# Shaping a minibinder against a Streptomyces transcriptional regulator

The surface we want to cover is built from neighbouring helices and the loops at their ends. Alanines, leucines and isoleucines run along it, and a few charged side chains stand at its edges. It belongs to a helix-turn-helix transcriptional regulator from Streptomyces, and our sequence may represent just one domain of that protein.

Here is the target: MAALTDHATRQLTLLGALVTQRRRALNFSSKEKAAEACGLSHVPYRNVEGGRPVSESTYAKIETRFGFEPGSCQAVLAGADSIKLTDGTELIAGGQISRPSFDEMTDALKQAITSAARLTAPNLTLGQTDELTDEVVKELQRRGILPSGS

And here is the starting minibinder, 68 residues long: SYQEQVDQNWFDVMYTQLKFFGEYMTFEEGKDILYDKAKRLLKLSKKTLEEFVERVAKAALKEYKKNQ

Backbone model:
């Protein structure tokens, strides 16, 4: 008996479970309806849920309809344990967790800088402090860490 | 002391950068942002500021790795 590649099999099974879990969370009444919603025939969709490999275009169609970040299926096959959703949450086996939004992350950094500024430059006005922290947001946008235009 | 409070506050800035943005920026990018804000708020010579930022940034990285 040939030994199966444990990592590859585990990741295909995990991806199938995550896709199944998401189908149910999206309230599709059947795999057939989910496949049709993704623009897929029934066999390739059933293969994904069954832990069998399919084409990159099949994964991309599921990603689009299920709200997965593009490339998430490939990331799971490469070793990721979760799928990033376009709404900022993560899909994990048996659940879904929130990641802090960029606004929450930005506010935390602005608060840290404000506290440091109040200690080291106590003569700054509130308006001057706001300008300083707004410059941080612009710098993060310039570096491509935050999206522009928000 | 005042210096300990300054150290702690700027440590907190760097630690917050690592905690929330570490997936999106390098350690060196985080140091650059820290340096830029510290330069504007602390009245230190360039050499002293660079040494302060390096010391604080390394301390924050060490604590961040310990808490992962």
């Amino acid at each position: 008996m040939a030994a199966l590649t444990d990592h590859a099999t585990r990741q295909l099974t995990l991806l199938g479970a995550l896709v199944t879990q998401r189908r149910r969370a999206l309230n599709f009444s059947s795999k057939e309806k989910a496949a049709e919603a993704c623009g897929l025939s029934h066999v390739p969709y059933r293969n994904v849920e069954g832990g069998r490999p399919v084409s990159e275009s099949t994964y991309a169609k599921i990603e689009t309809r299920f709200g997965f970040e593009p490339g998430s299926c490939q990331a799971v096959l490469a070793g990721a344990d979760s799928i990033k959703l376009t709404d900022g949450t993560e899909l994990i086996a048996g659940g879904q967790i929130s990641r802090p939004s960029f606004d929450e992350m930005t506010d935390a950094l602005k608060q840290a800088i404000t506290s440091a500024a109040r200690l080291t430059a106590p003569n700054l006005t509130l308006g001057q402090t706001d300008e300083l922290t707004d410059e941080v947001v612009k710098e993060l946008q310039r570096r491509g860490i935050l999206p522009s235009g928000s | 002391s005042y210096q300990e409070q300054v150290d702690q506050n700027w440590f907190d800035v760097m630690y917050t950068q690592l905690k929330f943005f570490g997936e999106y920026m390098t350690f060196e990018e985080g140091k650059d942002i820290l340096y830029d804000k510290a330069k504007r708020l602390l009245k230190l010579s360039k050499k002293t500021l660079e040494e302060f930022v390096e010391r604080v940034a390394k301390a924050a990285l060490k604590e961040y790795k310990k808490n992962q």

Nothing you will see has been measured: the structures and the rankings are all computational predictions.

We compare each mutant with the template, meaning the best design so far, and a mutant that ranks higher takes over that role. The binder meets the target through its first helix, a loop and its second helix. To keep the chains apart, remember that every mutation is in the binder, and every residue numbered 99 or above belongs to the target.

## Q17M/E23Y/L41M

We begin with Q17M/E23Y/L41M, which ranks far lower than the starting design. In the template, Q17 on the first helix lies against target L109, E23 in the loop forms a salt bridge with R99, and L41 on the second helix rests on A117 and L132. Tyrosine removes the charge behind that bridge, and methionine replaces a branched leucine with a more flexible chain. The mutant cannot be placed reliably on the target, though, and we cannot say which mutation is responsible.

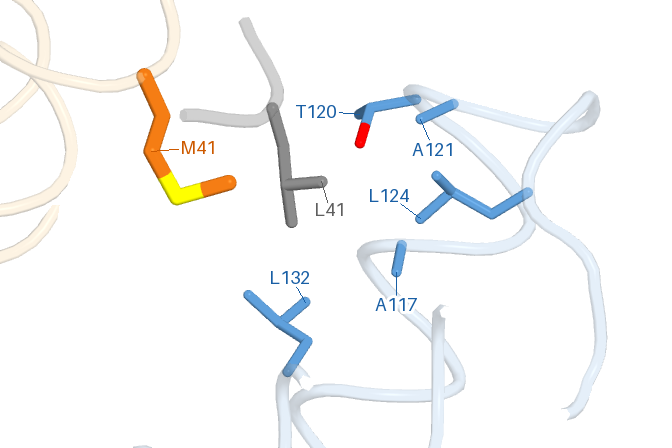
L41M laid onto the template's pose, with the old side chain in gray, the new one in orange, and target A117, T120, A121, L124 and L132 in blue. Throughout, dashed lines are the polar contacts of just the one model drawn; the text follows the consensus of the predictions, so the two can differ.

## N9I/T16W/L42N

Next is N9I/T16W/L42N, and it also ranks far worse. The template sets N9 against target A116, T16 against A108 and L109, and L42 against T120. Tryptophan may be too bulky for a threonine's place, and asparagine may be a poor substitute for leucine's nonpolar surface. Both ideas remain guesses, because this mutant has no dependable pose.

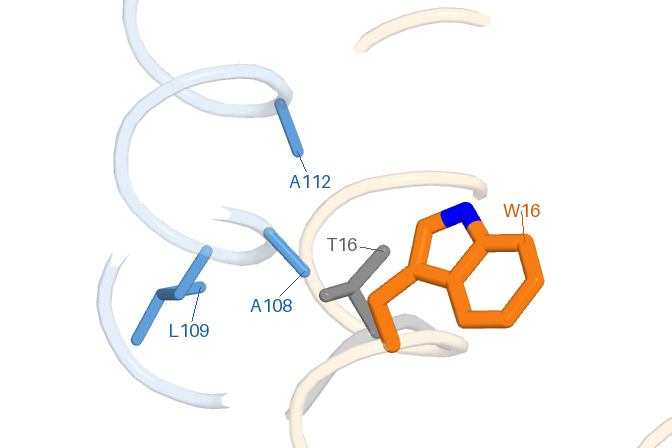
T16W overlaid on the template's pose, beside target A108, L109 and A112.

## Q5L

The single mutation Q5L ranks lower than the template. Q5, early in the first helix, leans on target L119. You might expect one leucine to welcome another, yet the prediction settles on no clear arrangement of the two proteins. The old contact does not explain the drop.

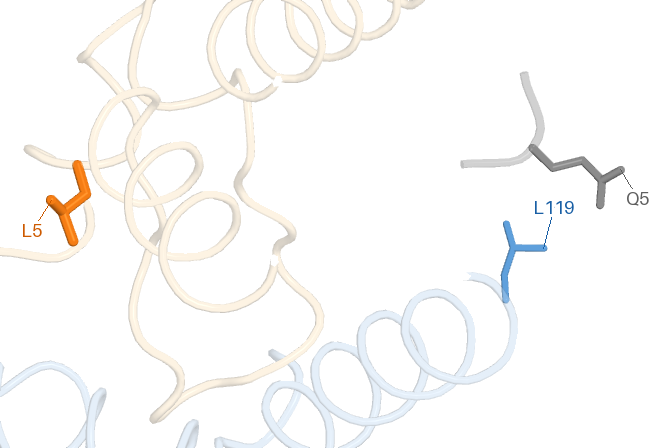
Q5L next to target L119, shown on the template's pose.

## V6N

One position along, V6N ranks worse. The template's valine touches target L119 and T120, while the mutant's placement is uncertain. An amide is costly to shield from water unless it finds hydrogen-bond partners, so a reasonable inference is that this spot prefers a nonpolar side chain.

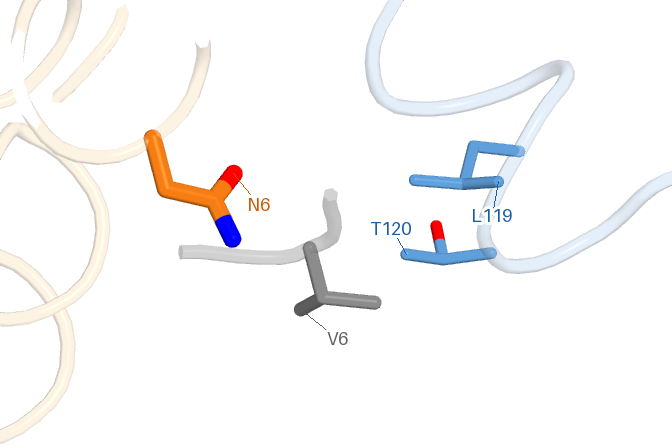
V6N superimposed on the template's pose, with target L119 and T120.

## Q5S

Back at position 5, Q5S ranks far lower. Serine is much shorter than glutamine and may fail to reach target L119, although we have no trustworthy pose in which to check. Reach would be only part of the story, since the larger leucine also loses ground. The starting design is still our template.

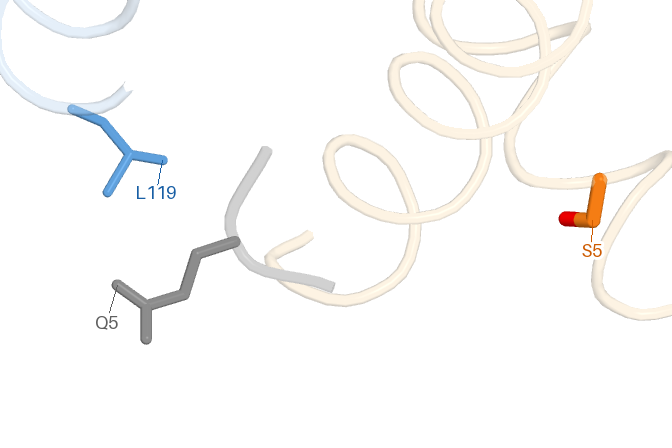
Q5S and target L119, drawn using the template's pose.

## N9K

Now take N9K. It ranks higher and becomes the template. Where asparagine touches only target A116, lysine lies along S115, A116 and L119 and donates a hydrogen bond to S115. On the second helix, binder K37 also picks up target L132. Think of lysine as a hydrocarbon arm with a polar tip: the arm probably covers the nonpolar surface while the tip finds the serine.

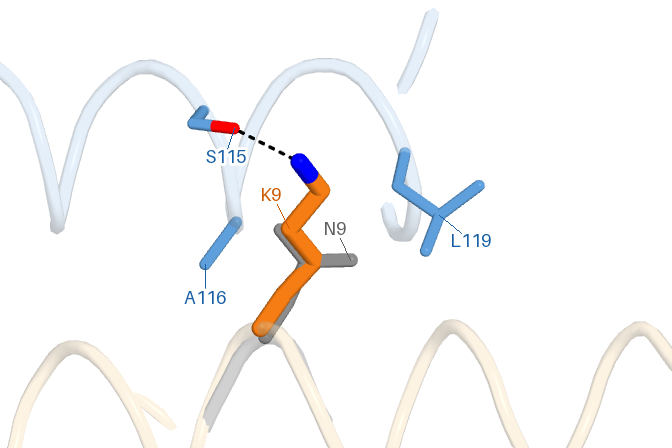
N9K with target S115, A116 and L119.

## F20Y

Adding F20Y gives a mutant that ranks better, so we carry it forward along with K9. Near the end of the first helix, both the old ring and the new one sit against target P100, M105 and A108. The added hydroxyl may suit a partly exposed edge, but the unchanged contacts leave the gain unexplained.

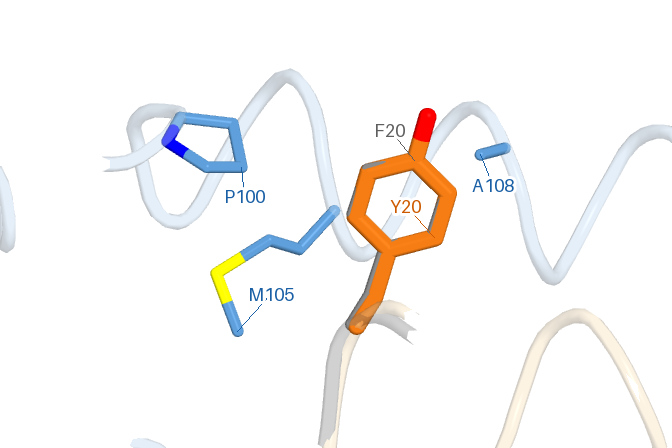
F20Y against target P100, M105 and A108.

## W10F

With W10F, the design ranks far worse. In this template the tryptophan, on the first helix, covers target A116 and T120. Phenylalanine is smaller and lacks the ring NH, and the mutant has no reliable placement. Perhaps this particular template depends on the larger ring's coverage.

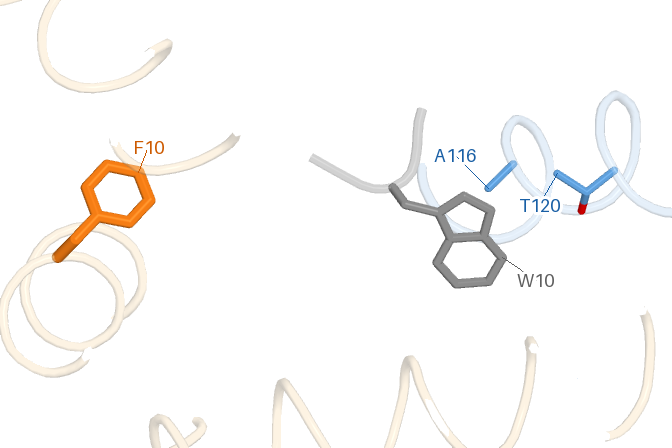
W10F laid onto the template's pose, near target A116 and T120.

## K9N/R40N

The pair K9N/R40N ranks far below the template. Back as asparagine, position 9 still touches target A116 and L119 but lets go of S115, hydrogen bond included. On the second helix, N40 gives up arginine's salt bridge with E135 and finds no lasting partner.

Other contacts shift too. Binder W10 gains a hydrogen bond to target T120, for example, while Y2 loses one to the backbone of L119. The result fits the earlier benefit of lysine, but we cannot divide the loss between the two mutations.

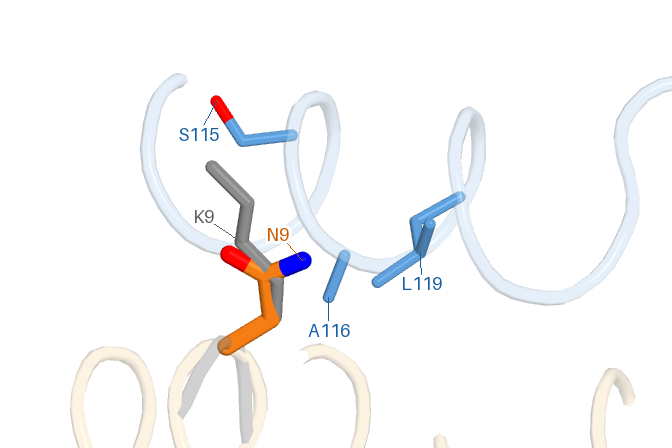
K9N with target S115, A116 and L119, the template laid onto the mutant's pose.

## K9Y/I33W/R40A

K9Y/I33W/R40A ranks far lower as well. It removes the lysine that bonds to target S115 and the arginine that pairs with E135. It also puts a large ring on the second helix, where I33 only grazes V136, L140 and R143. Lost polar contacts and crowding are both plausible causes, and the modelled complex is too uncertain to tell them apart.

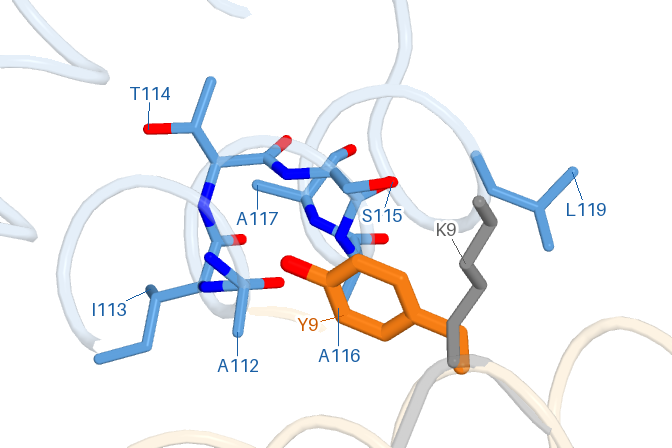
K9Y on the template's pose, along the target stretch that includes A112, S115, A116 and L119.

## F21I/E23D/M25F

In and around the loop we have F21I/E23D/M25F, which ranks far worse. The template's F21 nestles among target M105, T106, L109, L140, I145 and L146, while E23 pairs with R99 and M25 touches I145. Isoleucine may fill the ring's space poorly, aspartate shortens the acid's reach, and phenylalanine is stiffer than methionine. With no credible pose, we cannot pin the result on any one of them.

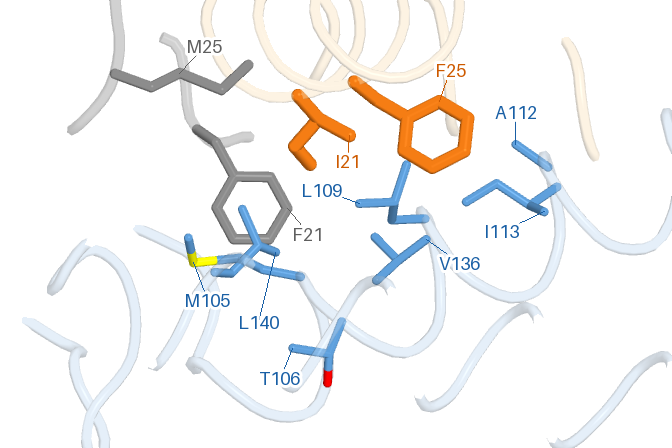
F21I and M25F overlaid on the template's pose, with target residues including M105, T106, L109 and L140.

## E23P

What about E23P? It ranks about level, and the template stays. The salt bridge to target R99 disappears, and proline only brushes that arginine. Either the bridge contributes little, as is common for exposed charge pairs, or a stiffer loop makes up for it.

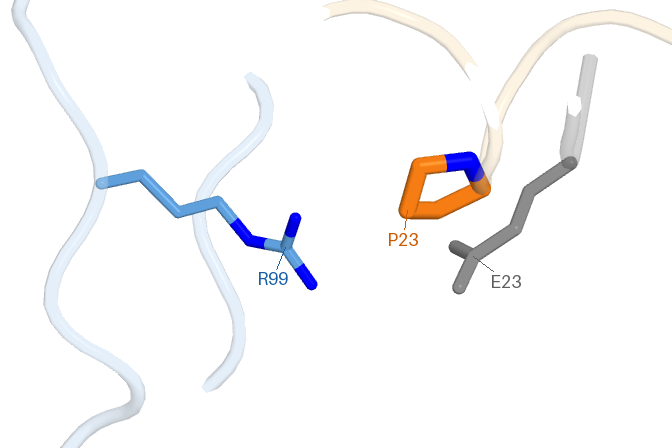
E23P beside target R99.

## Q17L/E23P/K37I

The combination Q17L/E23P/K37I ranks higher, and all three mutations enter the template. L17 keeps glutamine's contact with target L109, now with a wholly nonpolar side chain. P23 has no persistent target contact. At position 37, lysine's contact with L132 and its salt bridge with E135 are gone, while isoleucine keeps V136 and adds I113. Binder I33 also settles against target L140.

Since E23P alone makes little difference, better hydrophobic matching at 17, 37 or both is the likely explanation. Neither is tested separately.

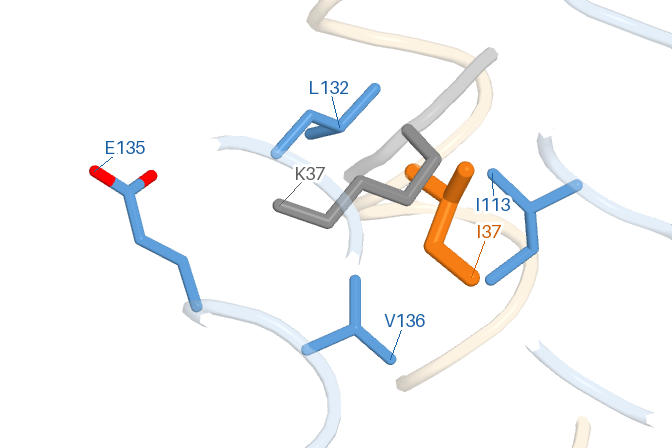
K37I among target I113, L132, E135 and V136.

## Q5Y

Q5Y ranks about the same as the new template, so we keep glutamine. Both side chains merely skim target L119, and a contact gained between binder Y24 and target F102 brings no clear benefit. Position 5 looks peripheral here, but remember that leucine and serine are judged on a different template.

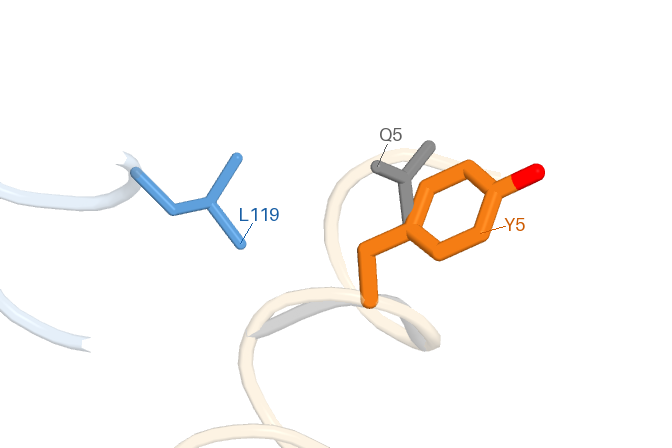
Q5Y alongside target L119.

## F21Y

At the end of the first helix, F21Y ranks lower. Tyrosine retains the ring's contacts with target M105, L109, L140, I145 and L146, and it forms hydrogen bonds to the backbone of M105 and T106. Binder W10 gains T120 as well. So added hydrogen bonds do not guarantee a better rank. Burying a hydroxyl among these nonpolar residues may cost more than the bonds repay.

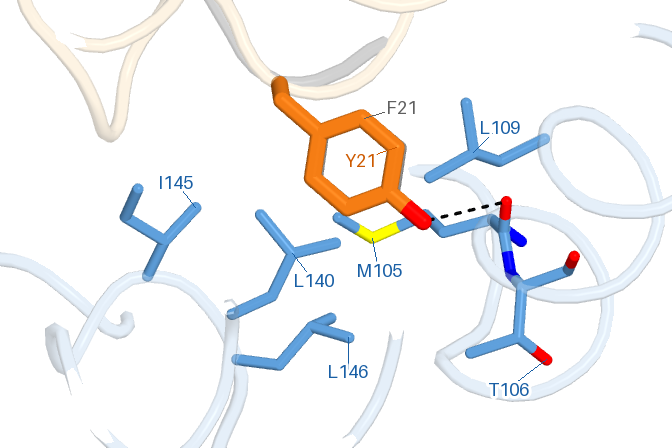
F21Y among target M105, T106, L109, L140, I145 and L146, the template laid onto the mutant's pose.

## W10F/D36L

Now consider W10F/D36L, which ranks better and becomes the template. On the second helix, D36 forms a salt bridge with target R143 but also sits close to the negative E139. Leucine gives up the bridge, removes that likely repulsion, and rests against E139. At position 10, either ring touches A116.

Elsewhere, binder Y24 trades target I145 for F102, E29 reaches I145, and Q5 meets L119. Binder Y2 loses its hydrogen bond to the L119 backbone, and F21 loses T106.

Recall that W10F alone ranks far worse. It is tempting to credit D36L, but the template has changed in between, and W10 here already lacks its earlier contact with T120. We can credit only the pair.

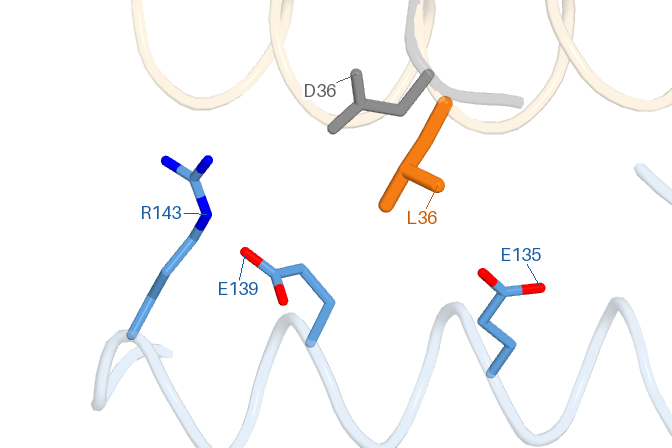
D36L facing target E135, E139 and R143.

## L17W

The mutant L17W ranks far lower. Tryptophan keeps leucine's contact with target L109 and extends to L140, while binder Y24 loses F102 and E29 loses I145. A plausible reading is that the big ring acts as a wedge, reaching further itself while disturbing the fit around the loop.

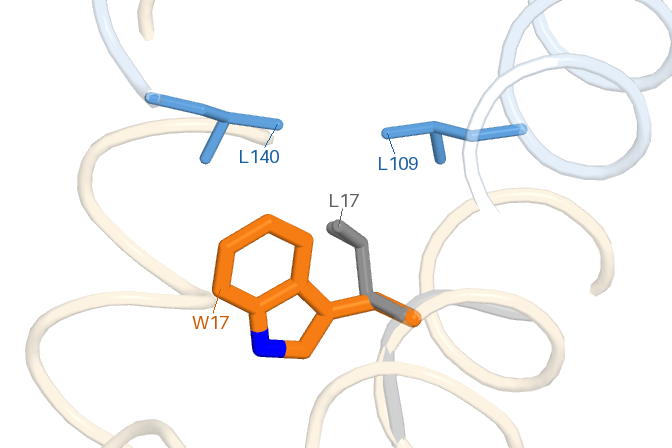
L17W with target L109 and L140, the template superimposed on the mutant's pose.

## R40L

R40L ranks roughly even with the template and is not carried forward. Leucine preserves the contact with target L132 but cannot form the salt bridge to E135, and binder V13 loses I113. In this template, then, the bridge appears dispensable, at least when a side chain still covers L132.

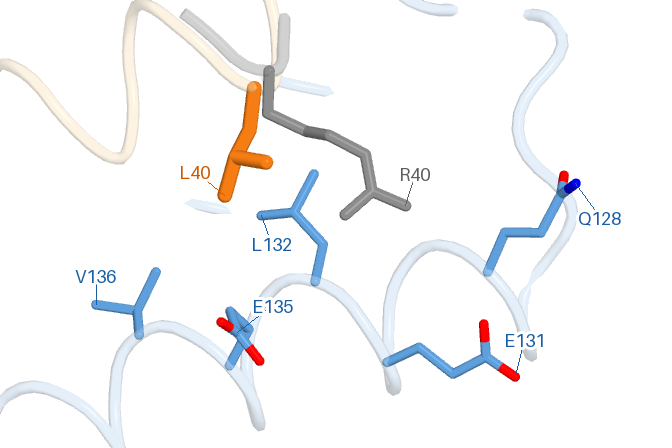
R40L near target Q128, E131, L132, E135 and V136.

## D32E

With D32E, the ranking is essentially unchanged, and aspartate stays. On the second helix, either acid lies against target R143 and forms a salt bridge with it. Binder Y24 gains I145 and I33 gains R143, without evident benefit. The flexible arginine can probably accommodate both lengths.

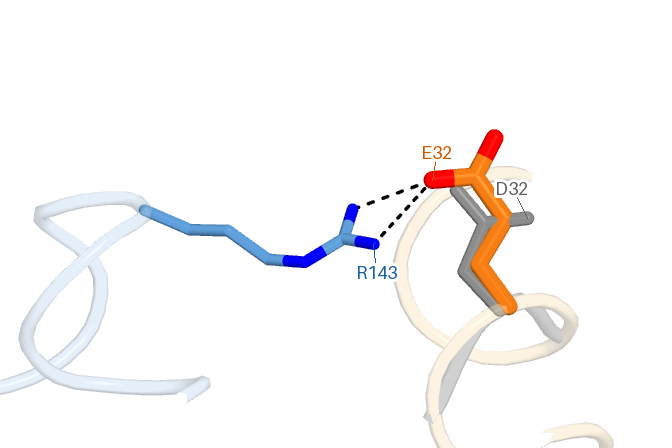
D32E opposite target R143.

## N9K/W10F/Q17L/F20Y/E23P/D36L/K37I

The best design of the series is the template we reach with W10F/D36L, which also carries N9K, F20Y and Q17L/E23P/K37I. It ranks far higher than the start, and its interface is predicted with confidence.

Its sequence is: SYQEQVDQKFFDVMYTLLKYFGPYMTFEEGKDILYLIAKRLLKLSKKTLEEFVERVAKAALKEYKKNQ

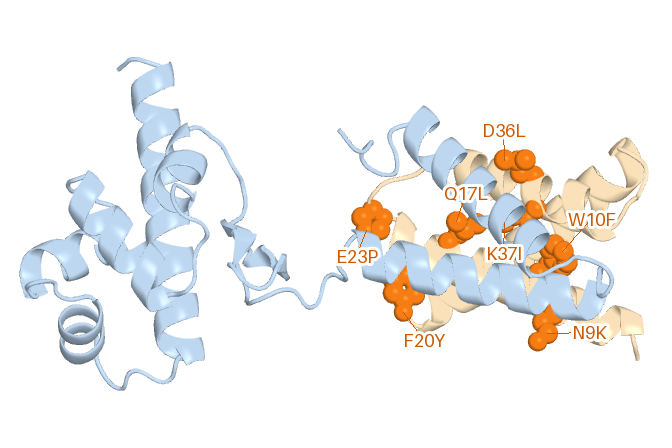
The whole final complex, with the target in pale blue, the binder in pale orange, and side chains that differ from the start as orange spheres.

## What this target wants from a binder

The predictions favor a nonpolar face with side chains sized to fit. On the binder's first helix, V6, F10, V13, T16 and L17 follow the target from T120 back to A108. Phenylalanine at 21 sits among target M105, L109, L140 and L146, while tyrosine is preferred next door at 20. On the second helix, I33, L36, I37, L41 and L42 continue the nonpolar face, though the support for these comes from contacts and combined mutations.

Among polar residues, lysine at 9 has the clearest support, with its modelled hydrogen bond to target S115. Either acid serves at 32 opposite R143, and the salt bridges from 23 and 40 can each be given up with little change in rank.

The predictions argue against tryptophan at 17, a hydroxyl on the ring at 21 and, at least in the starting design, asparagine at 6 and serine or leucine at 5. An acid at 36, beside target E139, is probably also best avoided. At position 10, the favored design has phenylalanine, but that same ring fares badly in an earlier template, so choose it together with the rest of the interface.